Student: The target is the transcriptional regulator BlaI from Mycobacterium tuberculosis.

Target sequence: MAKLTRLGDLERAVMDHLWSRTEPQTVRQVHEALSARRDLAYTTVMTVLQRLAKKNLVLQIRDDRAHRYAPVHGRDELVAGLMVDALAQAEDSGSRQAALVHFVERVGADEADALRRALAELEAGHGNRPPAGAATET

Starting minibinder: SKFPKDAVLIIERISDDVYLVAAGDKEYRVKAKYLLKFIQYIGNGRPDNVGLSELKEMFDDPPDIDDFIKFLKELSESGLIVKYYN

In silico complex, binder last:
């Protein structure tokens, strides 16, 4: 899997458009959607889509009329991947745990509540213990 | 089946209602109405808690589902690169 990286402003705008649609989009469709707020050349949008495909963030769909593009991941999955990649910057497990403590100290109340709900749902819904859950039984 | 690092995932519209999805020596026919859900399933693993019956419905010609689920998991975990084609 290609490493997830921070998206530039235009890359994010393109991904936001793709995530908002129920069908794969052509370069023209993306260009028309983004041109309402940006002065963009058609070829700039095409170049951005090609770059996103090289990053494995979009898939090209071959069509004899025009190629189309669809996001590989949902927005939530991309953000989760970026968070995991950032955590992997830590040198070892102890450093990762320290980074998580710092992260928890800095999140807002909304994120802390979401984290609590996510952990509760994971524990309530699993029929098989995750490897991390083994520590709670020992 | 494990994919080489330079493997290519190809998605091509083959009729108004059917897309071909191919990687390595495998190919599948996916109904057009499910293509985005199928792509998210392969990219994320579980975009909408899709059951086996619903997964089977996405195909125009359903494969052996156990073999496909194994393939899909390997494909999703690999982050298979999509090449640009004209």

Tutor: Every structure and binding outcome here is computed rather than measured.

Student: Binder N44, in helix 1, rests against target E77. Is the N44→S variant a stronger binder?

Tutor: Yes, it's predicted to be stronger, and it becomes the template for further substitutions. Serine only grazes E77 and the binder shifts, so a smaller side chain may allow a better fit.

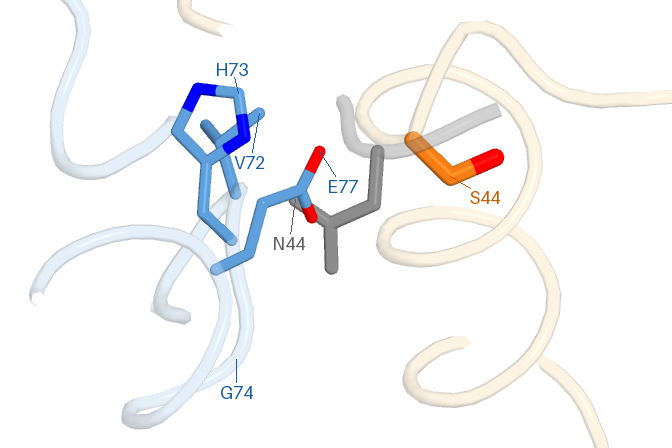
N44→S near target H73 and E77, with the old side chain gray, the new one orange and target residues blue. The close-ups each come from a single predicted structure, whose polar contacts are dashed; only those that persist from model to model count as bonds in the text.

Student: Binder E12 contacts target R62, and binder L36 lies against target T22, E23 and P24. Is E12→D/L36→N bad news for binding?

Tutor: No, the prediction is neutral, so the template stays. D12 hardly reaches R62, while N36 hydrogen-bonds to the target backbone at R21, T22 and E23. Lost packing against target L59 may offset those bonds.

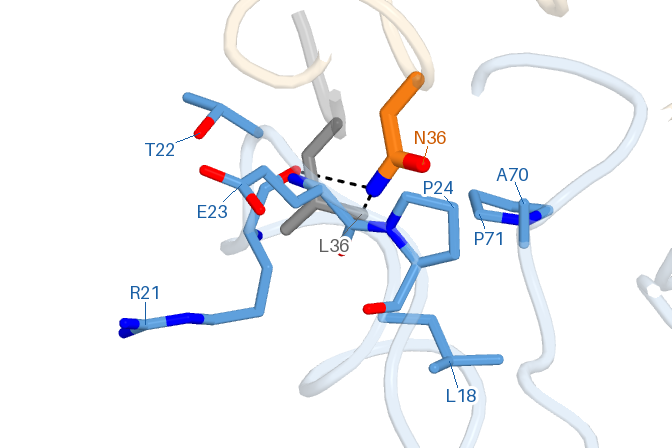
L36→N beside target R21, T22, E23 and P24.

Student: Binder L35 touches target I61, Q40 grazes target P71, V72 and G74, and G79 grazes target N56. Does L35→F/Q40→W/G79→W improve binding, or is it a liability?

Tutor: It's a severe predicted liability, leaving no reliable placement for the binder. The aromatic side chains may crowd the interface or fold, but none can be blamed individually.

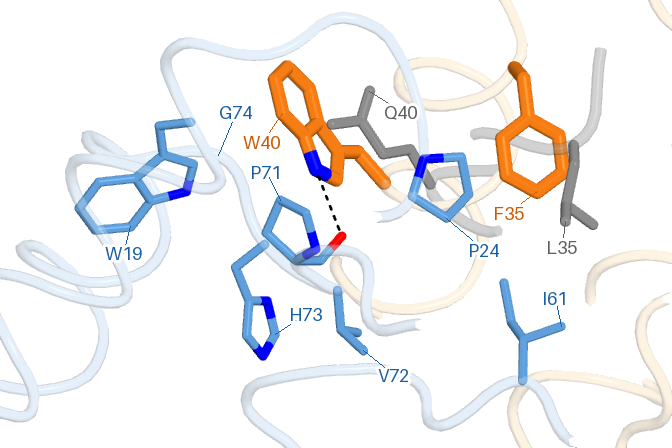
Q40→W and L35→F with target P24, I61, P71 and V72.

Student: I'm considering ordering L36→N alone, replacing the leucine against target T22 to P24. Does it bind better or worse than the template?

Tutor: Neither; predicted binding is about the same, so the template stands. The backbone hydrogen bonds reappear, but binder I11 loses its own to target R62, and binder L9 leaves target L59. This looks like an even trade.

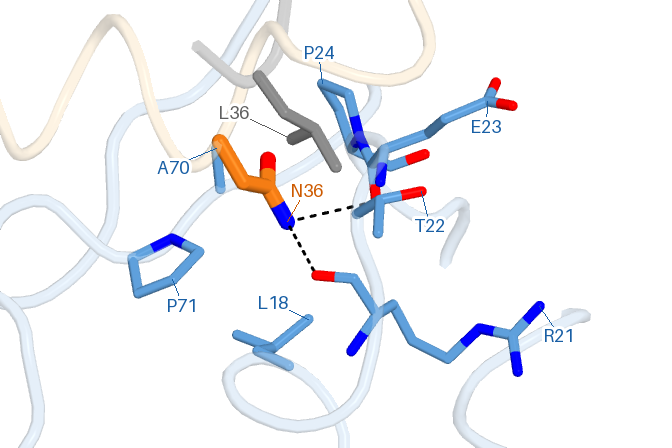
L36→N with target residues R21 to P24.

Student: Binder V82 sits in a loop against target A2 and N56, its backbone bonded to target H73. Would V82→L disrupt binding?

Tutor: Yes, modelled binding weakens, so valine stays. Leucine keeps the same partners, so its contacts don't explain the drop. The binder shifts and its Y84 loses target L57, which may contribute.

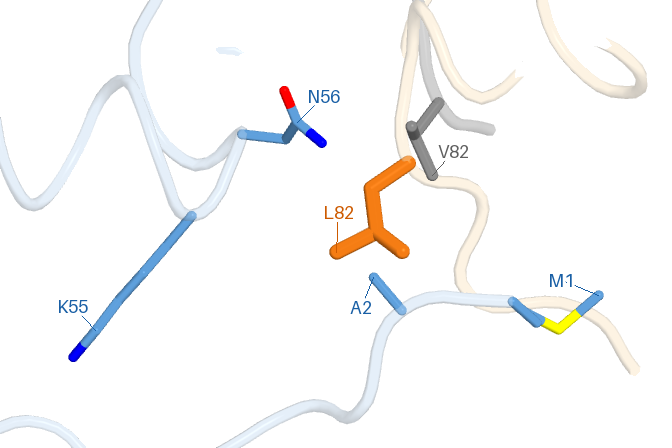
V82→L near target A2, K55 and N56.

Student: Binder Y41, in helix 1, has no consistent target contact. Rate Y41→L: helps, hurts, or neutral?

Tutor: It hurts badly in the prediction, and no dependable complex emerges. Perhaps the aromatic ring supports the binder's own fold, positioning this helix for the target.

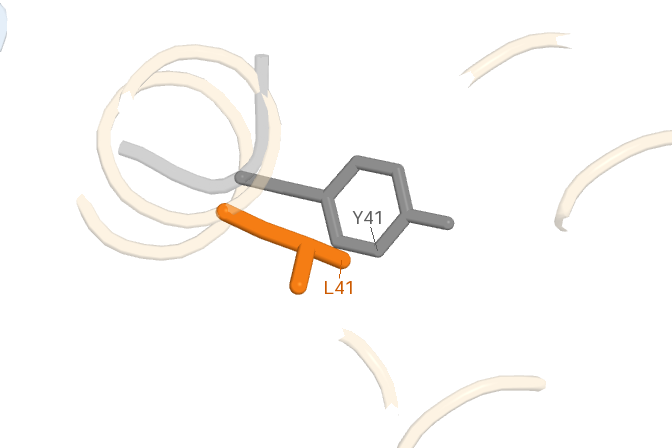
Y41→L, with no target residue close enough to draw.

Student: In strand 1, binder I10 touches target R62, while I11 meets target L59 and I61 and pairs with R62's backbone. Binder V82 touches target A2, N56 and H73. Is I10→Q/I11→N/V82→Q a stronger binder?

Tutor: No, it's predicted to be far weaker, with its placement uncertain. Polar replacements probably suit the hydrophobic L59 and I61 patch or the binder's core poorly, though their effects can't be separated.

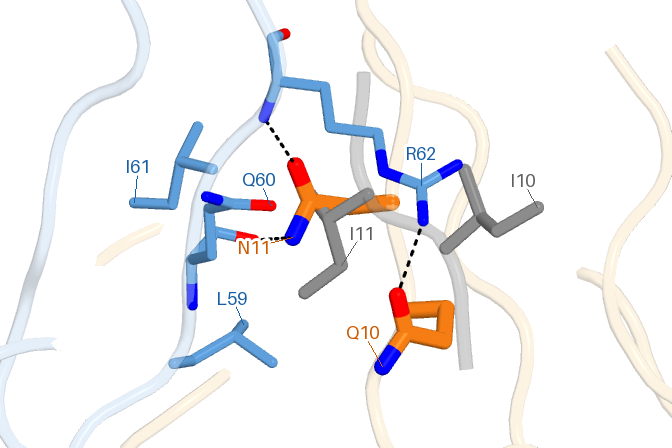
I11→N and I10→Q beside target L59, I61 and R62.

Student: Binder I81 leans on target L59, while V8 and I65 have no regular target partner. Is V8→E/I65→V/I81→D bad news?

Tutor: Yes, computed binding suffers greatly, and this candidate has no trustworthy pose. Putting charged aspartate against hydrophobic L59 is a plausible cause, but it isn't isolated.

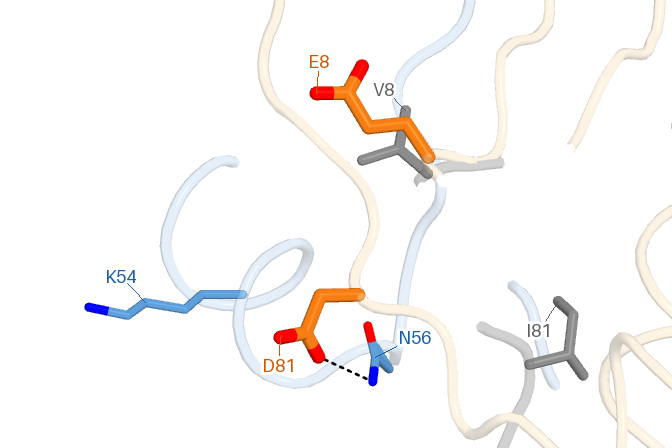
I81→D and V8→E near target K54 and N56, with the old binder laid onto the new pose.

Student: Binder L36 still meets target T22 to P24, and V82 meets target A2, N56 and H73. Does L36→N/V82→P improve binding, or is it a liability?

Tutor: It slightly improves predicted binding and becomes the template. N36 makes its backbone bonds, while P82 keeps N56 and H73 and trades A2 for target L59. Since L36→N alone is neutral, proline probably tips the balance, perhaps by stiffening the loop without leucine's bulk.

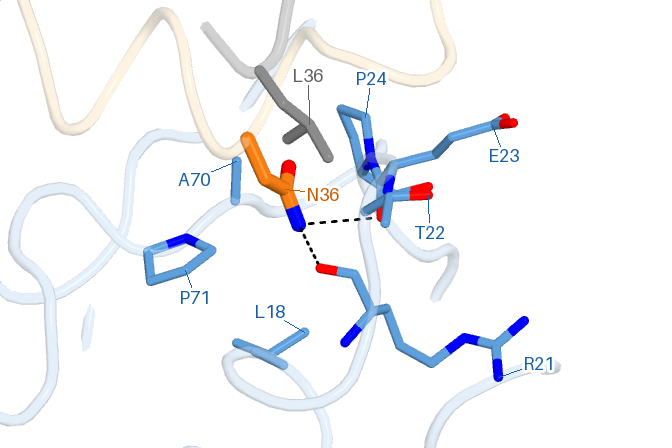
L36→N alongside target R21, T22, E23 and P24.

Student: Binder K73, in helix 3, lacks a lasting target contact. If I order K73→R, should I expect better or worse binding?

Tutor: Neither; expect about the same, so lysine stays. Arginine touches target A135 and hydrogen-bonds to its backbone, but that end of the chain may be too flexible to offer much.

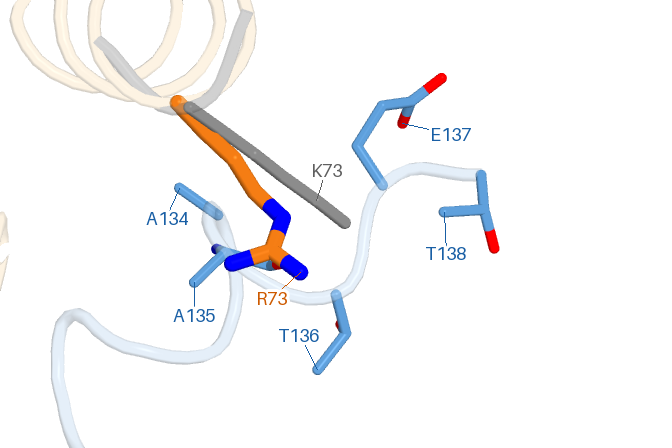
K73→R near target residues A134 to T138.

Student: Binder I69, in the same helix, also has no steady target partner. Would I69→L disrupt binding?

Tutor: No, modelled binding looks undisturbed, and the template is unchanged. Leucine doesn't engage the target either, and probably fills a similar hydrophobic role.

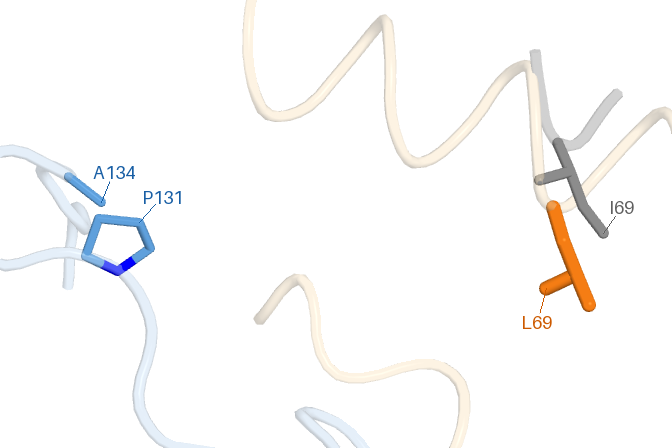
I69→L with target P131 and A134.

Student: Binder E12 now just brushes target I61 and R62, while Y41 and G51 make no consistent contact. Rate E12→V/Y41→F/G51→W: helps, hurts, or neutral?

Tutor: Neutral in the prediction, so it isn't kept. None of the new residues holds onto the target. Tolerating phenylalanine at 41, unlike leucine, suggests the ring matters more than the hydroxyl.

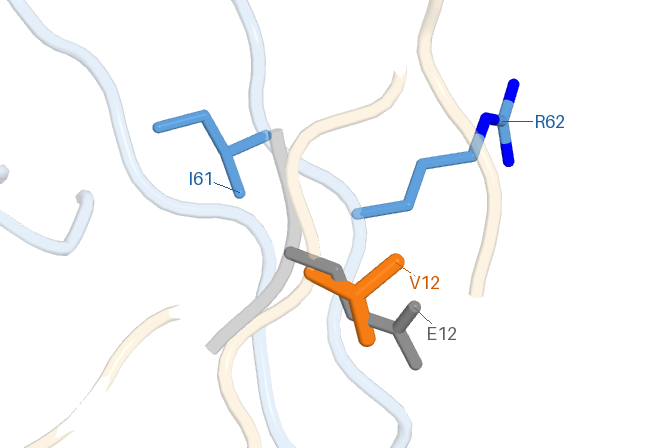
E12→V beside target I61 and R62.

Student: Binder loop residues V8 and N49 lack steady target contacts, and E12 skims target I61 and R62. Is V8→E/E12→D/N49→K a stronger binder?

Tutor: Yes, it's predicted to be stronger and becomes the template. None of the three consistently touches the target, so the cause is unclear. The binder does shift, bringing its K33, Q40 and I81 to target T22, P71 and V72, respectively. Tolerance of V8→E here also casts more suspicion on I81→D earlier.

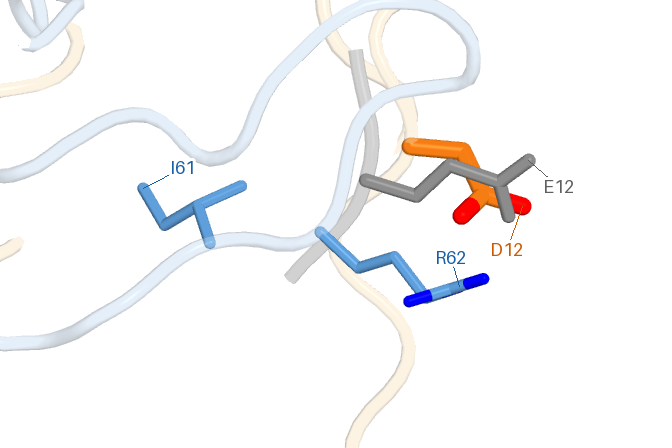
E12→D beside target I61 and R62.

Student: Neither binder V50, in a loop, nor K73 has a regular target partner. Is V50→D/K73→M bad news?

Tutor: Yes, predicted binding suffers. Neither replacement engages the target, but binder Q40, K83 and Y84 lose target P71, H73 and K55, respectively. The effect seems indirect, and either substitution could be responsible.

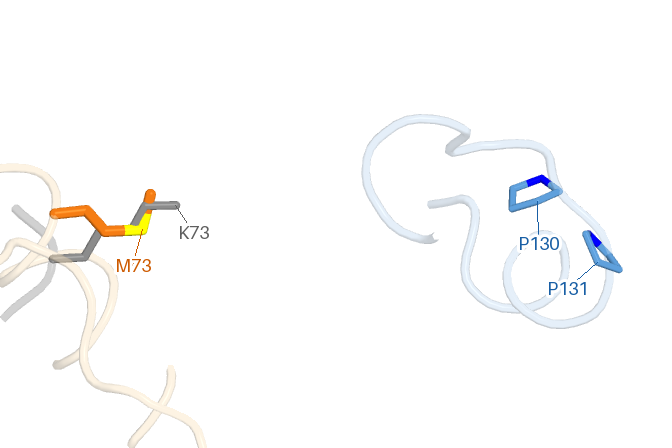
K73→M near target P130 and P131.

Student: Which candidate is best overall?

Tutor: The one carrying V8→E/E12→D/L36→N/N44→S/N49→K/V82→P. It has a confidently modelled interface and is predicted to bind far better than the start.

Its sequence: SKFPKDAELIIDRISDDVYLVAAGDKEYRVKAKYLNKFIQYIGSGRPDKVGLSELKEMFDDPPDIDDFIKFLKELSESGLIPKYYN

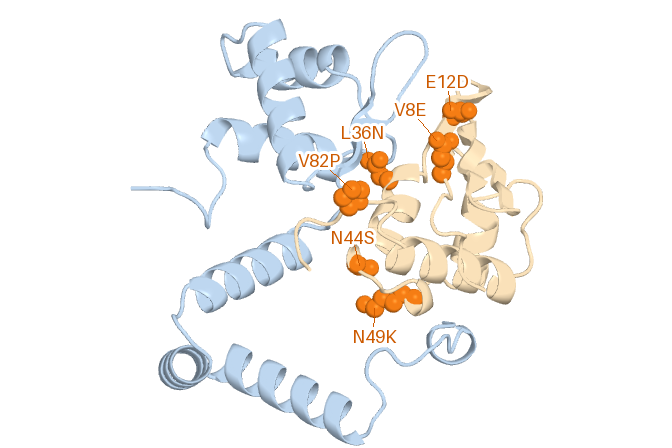
The whole final complex, with the target pale blue, the binder pale orange and side chains that differ from the start as orange spheres.

Student: What does this target want from a binder?

Tutor: The predictions favor hydrophobic side chains at binder I11, I39 and I81, covering target L59 and I61, with binder Y19 and L35 against target P24. Binder Y84 lays an aromatic ring among target K55, N56, L57, L78 and L82, while the backbones of binder G43 and Y84 bond to target H73. These roles rest mostly on modelled contacts rather than individual substitutions.

On the binder, they also favor a small serine at 44, an aromatic ring at 41 and, slightly, proline at 82 paired with a hydrogen-bonding asparagine at 36. They argue against leucine at 41 or 82, combined aromatic bulk at 35, 40 and 79, the V50→D/K73→M pair, and combinations that make I10, I11 or I81 polar.